Student: The target is a bacterial protein adenylyltransferase: MYAVAVDPYCYPGSTVLRNRPGLNDQVALDRFEAVATANRFLEPMPAGRWGERHFRAVHRHIFQDVYAWAGRSRTVRIGKGGSVFCYPEHIDAELKRIFSGLRQAGNLRGFDRIGFIAGAAHLLAELNAVHAFRDGNGRAQLAFMALLAGQAGHPLDLARLDPQTFLSAMNGR

The starting design is an 82-residue minibinder: NVLLDMIFWLKILVKFEIFLGERRLRAGKDGDEQRERIKARIAAGQRALAFKSGLEDFVKRSNLSYKEQIEYFEAIIAAIIV

Co-folded model of the target and the binder:
Amino acid sequence: MYAVAVDPYCYPGSTVLRNRPGLNDQVALDRFEAVATANRFLEPMPAGRWGERHFRAVHRHIFQDVYAWAGRSRTVRIGKGGSVFCYPEHIDAELKRIFSGLRQAGNLRGFDRIGFIAGAAHLLAELNAVHAFRDGNGRAQLAFMALLAGQAGHPLDLARLDPQTFLSAMNGR
Amino acid sequence: NVLLDMIFWLKILVKFEIFLGERRLRAGKDGDEQRERIKARIAAGQRALAFKSGLEDFVKRSNLSYKEQIEYFEAIIAAIIV
Repeated sequence: MYAVAVDPYCYPGSTVLRNRPGLNDQVALDRFEAVATANRFLEPMPAGRWGERHFRAVHRHIFQDVYAWAGRSRTVRIGKGGSVFCYPEHIDAELKRIFSGLRQAGNLRGFDRIGFIAGAAHLLAELNAVHAFRDGNGRAQLAFMALLAGQAGHPLDLARLDPQTFLSAMNGR
Repeated sequence: NVLLDMIFWLKILVKFEIFLGERRLRAGKDGDEQRERIKARIAAGQRALAFKSGLEDFVKRSNLSYKEQIEYFEAIIAAIIV
């Protein structure tokens, strides 16, 4: 077989993702994406019922000016370091399982600080293993977690990352 | 890497808040008390940015196991929870 896998998300012969502005230079795309997504990130996020649809709506909101596929599961395999994320044909089922588990945990309402941190970290780890989108997974997960944290009574300050608190959390397990 | 993606966007948000604060200070329309709060927020943001950059560099060099990734997620959430 002579076929080389061509990533339909990229421009031909390039690693630059196809994008709504039509930028085929990685530096130009990075600059545009950073501004466009930051502007959307600071707007009110879409409301929802804390399920898969809501999670996809968050990604779509953040990336709608950048990528035509915003909010939609990737159709290609992706990986890092010889490991692969969830196969594309299993993404929808895995997201349904994850968000069913979140709903069964009451969307983390009623947990104290320690319980919320553990539940939120579990959710992020599960979503990380799926890696549902071609790009922007961390930003969508962070935004969704921030919304979830607010409704759970544990609001986040995303500009904060106190080194002392971080080190204490690592040492306290 | 989702952890690197998260750290990157936390950095972007901090940079944007610093930029807005600096622009507001240059406009010169705030009273002394509000100006000091803006300056304190900028300084806190600068410290957070430096820490996030160091964490990003560490994660880039590390081959974190699944358990280690959960520990880092917990630590990050603990550090930003109000």

Where do they meet?

Tutor: The binder's three helices cover a largely hydrophobic surface that includes target Ile117, Ala121, Leu124, Leu142, Leu161 and Phe166. Its C-terminal end forms backbone hydrogen bonds with the target loop around Pro155 and Asp157. All structures and binding outcomes here are computed predictions, not experimental measurements.

Student: Take the starting design as the template. Does a variant with Asp5 to Pro, Met6 to Glu and Ile76 to Val bind the target more tightly or more weakly?

Tutor: Neither; predicted binding is about equal, so the template stays. Position 5 loses its hydrogen bond to the backbone of target Gly138, and position 6 no longer touches target Leu124, Gly138 or Leu142. Val76 still meets target Phe166. The binder shifts, and new contacts, including a hydrogen bond from its Tyr66 to target Glu126, may compensate.

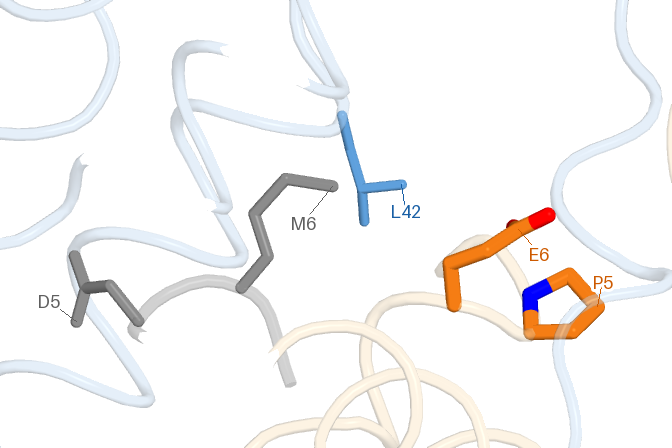
Met6 to Glu and Asp5 to Pro with target Leu42, the old binder overlaid on the new pose; old side chains are gray, new ones orange and target residues blue. Here and below, any dashes link polar atoms that lie close in one sampled model; some don't hold up in repeat predictions, and the text doesn't count them.

Student: Should Leu10 to Phe be avoided?

Tutor: Not necessarily; it is predicted to be neutral, and is not kept. Both side chains lie against target Leu142 and Leu158, so the ring seems to do the same hydrophobic job.

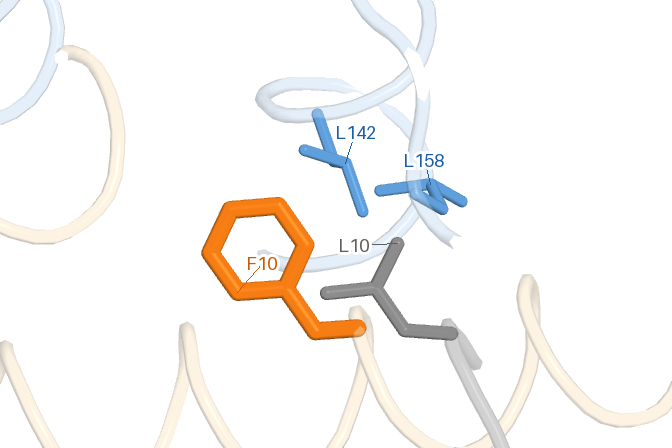
Leu10 to Phe beside target Leu142 and Leu158.

Student: Would you expect Asn1 to Glu, Phe51 to Tyr and Ile76 to Tyr together to destabilise the complex?

Tutor: Yes, it is likely destabilised. In the template, Asn1 only grazes target Lys80, Phe51 rests on target Leu161, Pro163 and Phe166, and Ile76 shares that phenylalanine. Burying hydroxyls there could be costly, but this variant cannot be placed reliably, and no single mutation can be blamed.

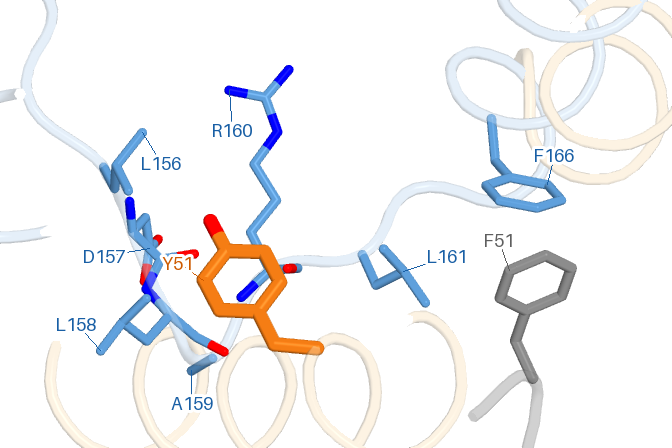
Phe51 to Tyr, overlaid on the template's pose, near target Leu161 and Phe166.

Student: Should I prioritize Ile76 to Trp when choosing binders to make?

Tutor: There is no particular reason to; modelled binding is unchanged. Trp76 keeps the contact with target Phe166 and reaches target Leu161, which binder Lys52 gives up. Bulk alone therefore seems tolerable here, though the template retains isoleucine.

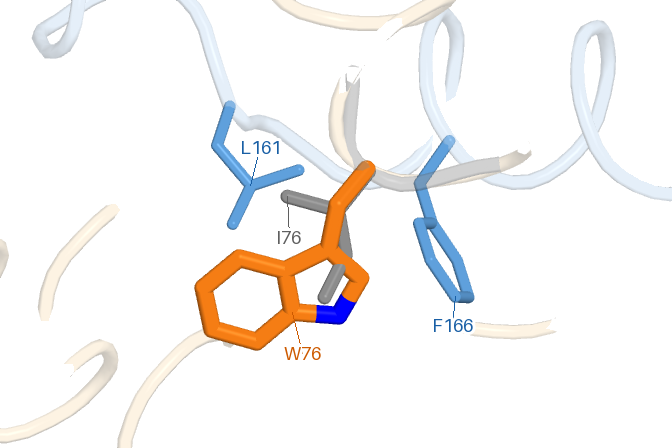
Ile76 to Trp with target Leu161 and Phe166.

Student: Tell me whether the Val2 to Thr variant binds better or worse than the template.

Tutor: Neither; the predictions are about level. Threonine preserves valine's packing against target Asn128 and adds a hydrogen bond to it. That bond may merely replace one to water, and binder Met6 and Ile70 each lose some packing.

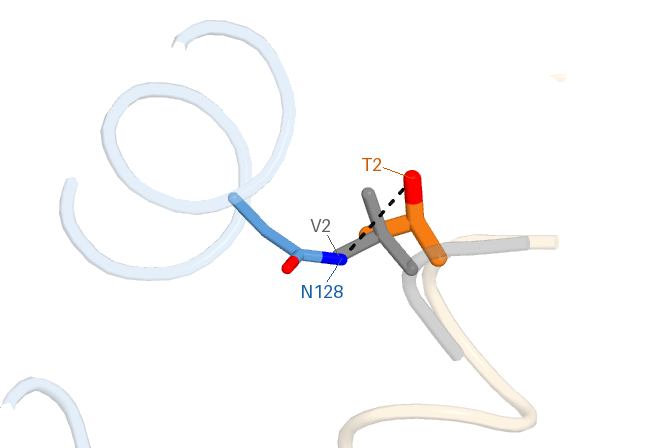
Val2 to Thr at target Asn128, with the old binder overlaid on the new pose.

Student: Should I avoid combining Asp5 to His, Ile70 to Met and Val82 to Ala?

Tutor: Not necessarily; the set is computed to be neutral, so the template stands. His5 trades target Gly138 for target Lys80 and Asn128, while Met70 touches target Ala121 as well as Ala125. Ala82 loses packing against target Leu156 and Asp157 but keeps the backbone hydrogen bond to target Pro155, which needs no large side chain.

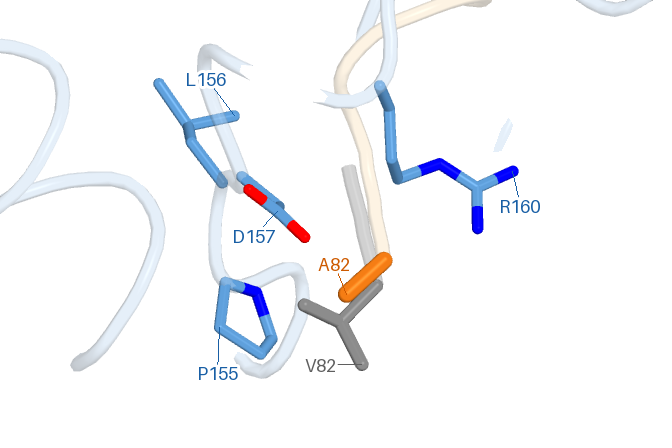
Val82 to Ala alongside target Pro155, Leu156 and Asp157.

Student: Would Arg41 to Gln destabilise the complex?

Tutor: No, stability likely stays the same. Arg41 forms a salt bridge with target Asp157, whereas glutamine finds no lasting partner. The bridge apparently contributes little, as is common for charge pairs exposed to water. Arginine stays in the template.

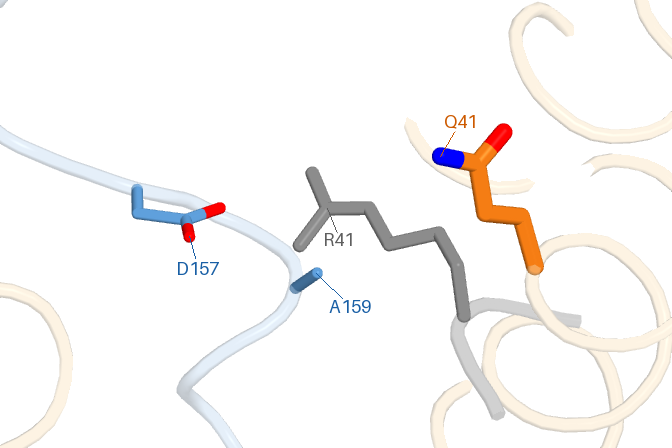
Arg41 to Gln near target Asp157 and Ala159.

Student: Does a variant with Phe8 to Gln, Ala78 to Glu and Ile80 to Met deserve priority?

Tutor: Yes, predicted binding rises, and it becomes the template. Glu78 keeps alanine's contact with target Ile117 and extends to target Thr165. Met80 exchanges target Leu161 for Leu158, retaining target Leu156 and the backbone bond to Asp157. Neither residue at position 8 makes steady contact, though glutamine should suit solvent better. The credit belongs to the set.

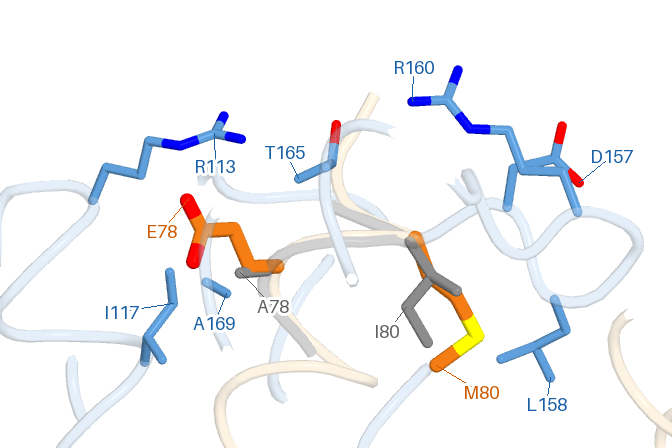
Ile80 to Met and Ala78 to Glu among target Ile117, Asp157, Leu158 and Thr165.

Student: Does Ala79 to Tyr strengthen or weaken binding relative to this new template?

Tutor: It is predicted to weaken it. Alanine nestles among target Leu161, Asp162, Thr165 and Phe166. Tyrosine still hydrogen-bonds to target Arg160 but loses target Asp162 and Phe166, and binder Asp5 loses its salt bridge and other contacts with target Arg139. The ring may be too large, nudging the binder out of place.

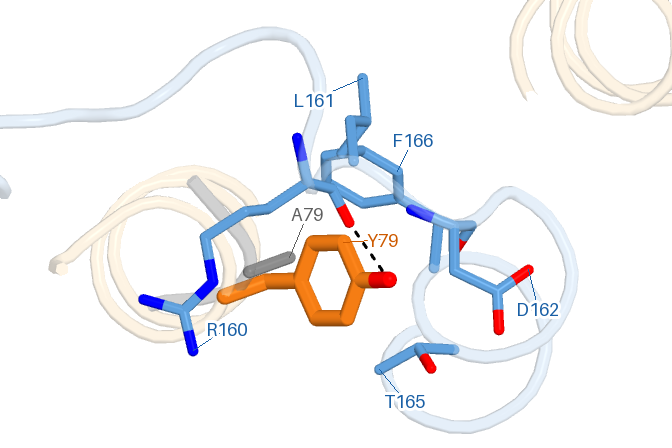
Ala79 to Tyr with target Arg160, Leu161, Asp162, Thr165 and Phe166.

Student: Should Ile77 to Leu with Ala79 to Ile be avoided?

Tutor: Yes, expected binding drops. Leu77 adds target Ile117 and Leu156 to its contacts, and Ile79 gains target Ala169 while losing Asp162. Binder Asp5 again parts from target Arg139. This fits a preference for a small residue at 79, although Leu77 could share the blame.

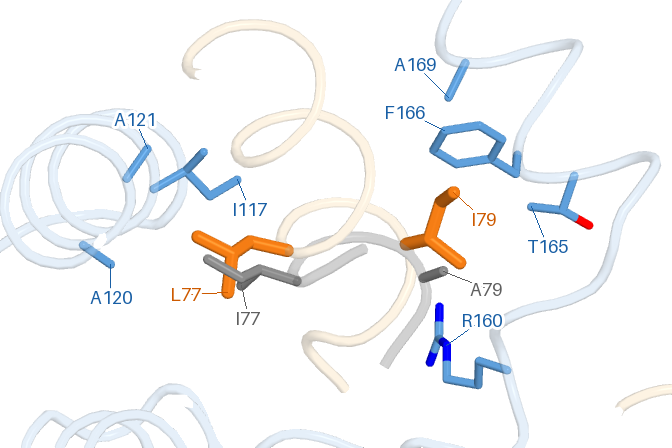
Ala79 to Ile and Ile77 to Leu facing target Ile117, Ala121, Phe166 and Ala169.

Student: Do you expect Trp9 to Ser to destabilise the complex?

Tutor: No, it is likely stabilised by a large margin, and this variant becomes the template. Tryptophan hydrogen-bonds to target Thr37 and touches target Phe41, Ile62, Arg139 and Ala143; serine just meets target Gly138. However, binder Asp5 now forms a salt bridge with target Lys80, and binder Ile12 and Leu13 settle onto target Arg139. Removing the bulky ring plausibly lets the first helix seat better.

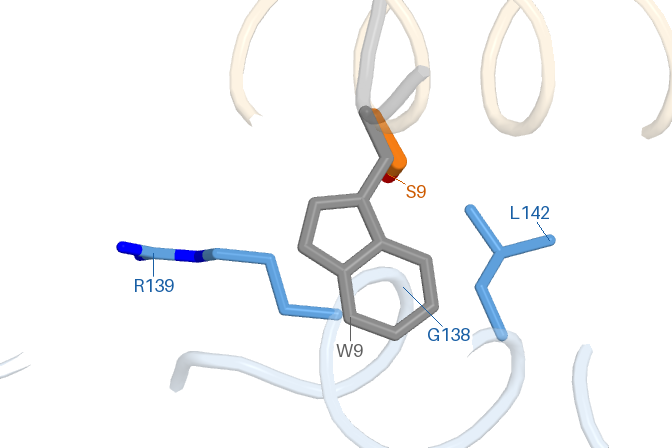
Trp9 to Ser by target Gly138, Arg139 and Leu142, with the old binder overlaid on the new pose.

Student: Should I prioritize Ile12 to Tyr, Glu71 to Gln and Val82 to Lys together?

Tutor: No, predicted binding falls. Tyr12 stays against target Arg139 and adds a hydrogen bond, while binder Phe16 loses that arginine. Position 71 remains on the fringe, near target Met170 and Arg173, and Lys82 preserves valine's loop contacts. These small differences do not clearly explain the drop.

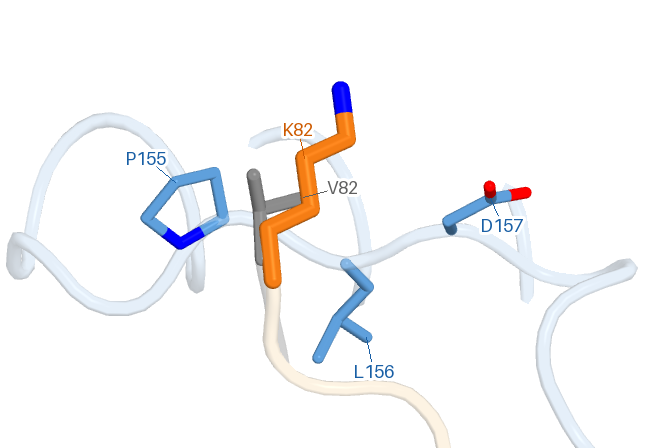
Val82 to Lys beside target Pro155, Leu156 and Asp157.

Student: With Phe73 to Met, does the binder hold the target better or worse than the template does?

Tutor: Better, as modelled, so the mutation joins the template. Phenylalanine touches target Ala121 and Leu124; methionine keeps only the leucine, while binder Ile77 gains target Met145. A flexible hydrophobic chain may let the third helix fit more closely than a rigid ring does.

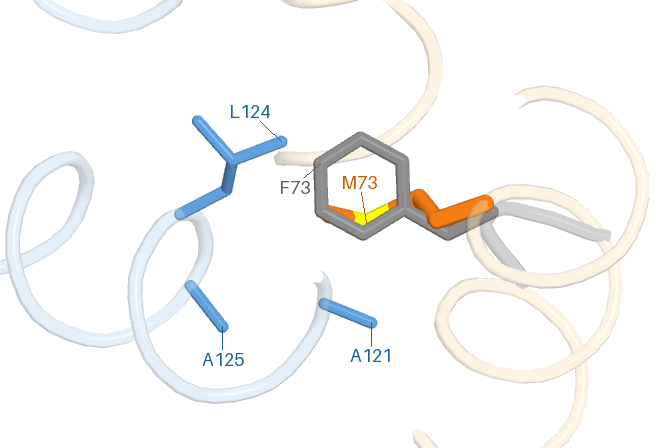
Phe73 to Met with target Ala121, Leu124 and Ala125.

Student: Should I steer clear of Phe16 to Gln with Lys52 to Leu?

Tutor: No, the pair boosts predicted binding and is carried forward. Phe16 lies across target Ala34, Thr37, Ala38 and Arg139, whereas Gln16 meets target Ala38 and Phe41. Leu52 gives up lysine's hydrogen bond to the backbone of target Leu158 but stays on target Leu161, a natural partner for a nonpolar chain. Binder Asp5 and Gln8 also gain hydrogen bonds to target Asn128 and Lys80, respectively. Either mutation, or both, could be responsible.

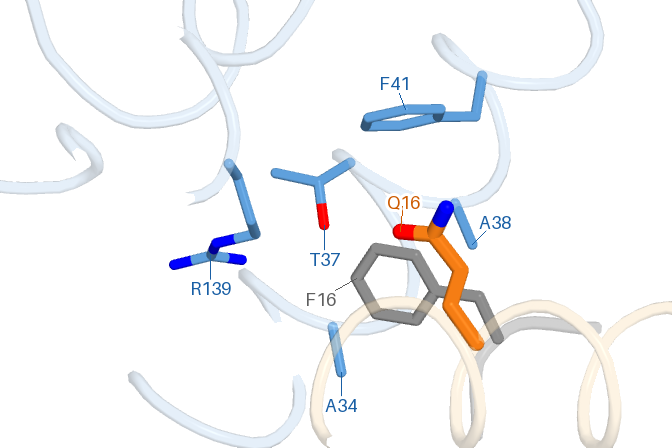
Phe16 to Gln among target Ala34, Thr37, Ala38, Phe41 and Arg139.

Student: Would Ile12 to Glu make the complex less stable?

Tutor: No, stability is likely unchanged, and isoleucine stays. Both residues lean on target Arg139, and glutamate adds a salt bridge. The cost of stripping water from the charges may cancel that gain, as may packing lost by binder Met6 and Met73.

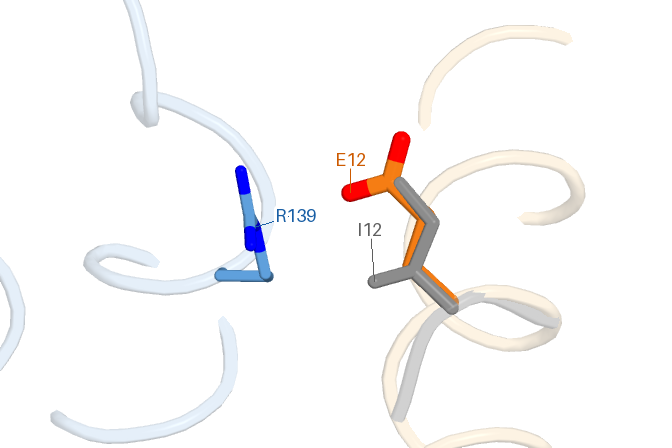
Ile12 to Glu at target Arg139.

Student: Is Met80 to Ile worth prioritizing?

Tutor: Not particularly; computed binding holds steady, and methionine stays. Both residues touch target Leu156, Asp157, Leu158 and Leu161 and make the same backbone bond. This hints that Met80 does not explain the earlier gain with Gln8 and Glu78, though the template now differs.

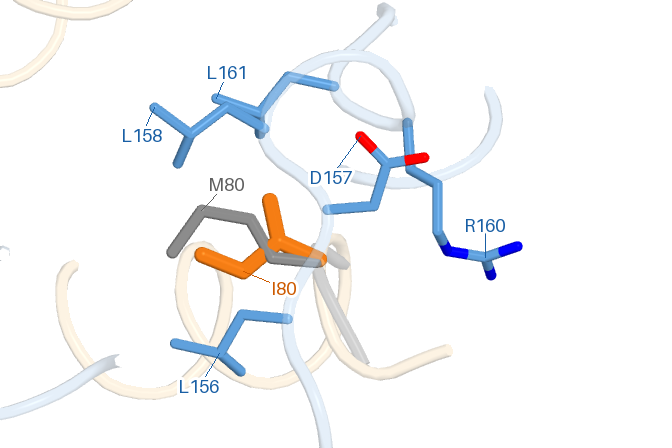
Met80 to Ile against target Leu156, Asp157, Leu158 and Leu161.

Student: Which design is best overall?

Tutor: The current template, predicted to bind far better than the start. It carries Phe8 to Gln, Trp9 to Ser, Phe16 to Gln, Lys52 to Leu, Phe73 to Met, Ala78 to Glu and Ile80 to Met: NVLLDMIQSLKILVKQEIFLGERRLRAGKDGDEQRERIKARIAAGQRALAFLSGLEDFVKRSNLSYKEQIEYMEAIIEAMIV

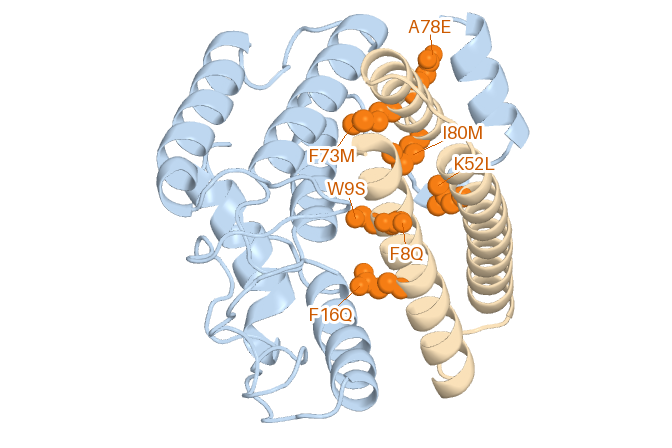
The final complex, with the target pale blue, the binder pale orange and side chains that differ from the start as orange spheres.

Student: So what does this target want from a binder?

Tutor: The predictions favor hydrophobic cover, with binder positions 51, 52 and 76 over target Leu161 and Phe166, and binder Met73 and Ile77 along the target helix spanning Ile117 to Leu124. Binder residues 80 and 82 hold the target loop through their backbones, and either methionine or isoleucine serves at 80.

The predictions also favor small side chains at two positions: serine over tryptophan at 9, the clearest single gain, and alanine at 79. Gln8, Gln16, Leu52 and Glu78 are supported only in combinations, with Glu78 ultimately pairing with target Arg113. On this evidence, avoid bulk at 9 and 79, and be wary of tyrosines at 51 and 76 together. An extra hydrogen bond or salt bridge at 2, 12 or 41 does little for predicted binding; how well the helices seat appears to matter more.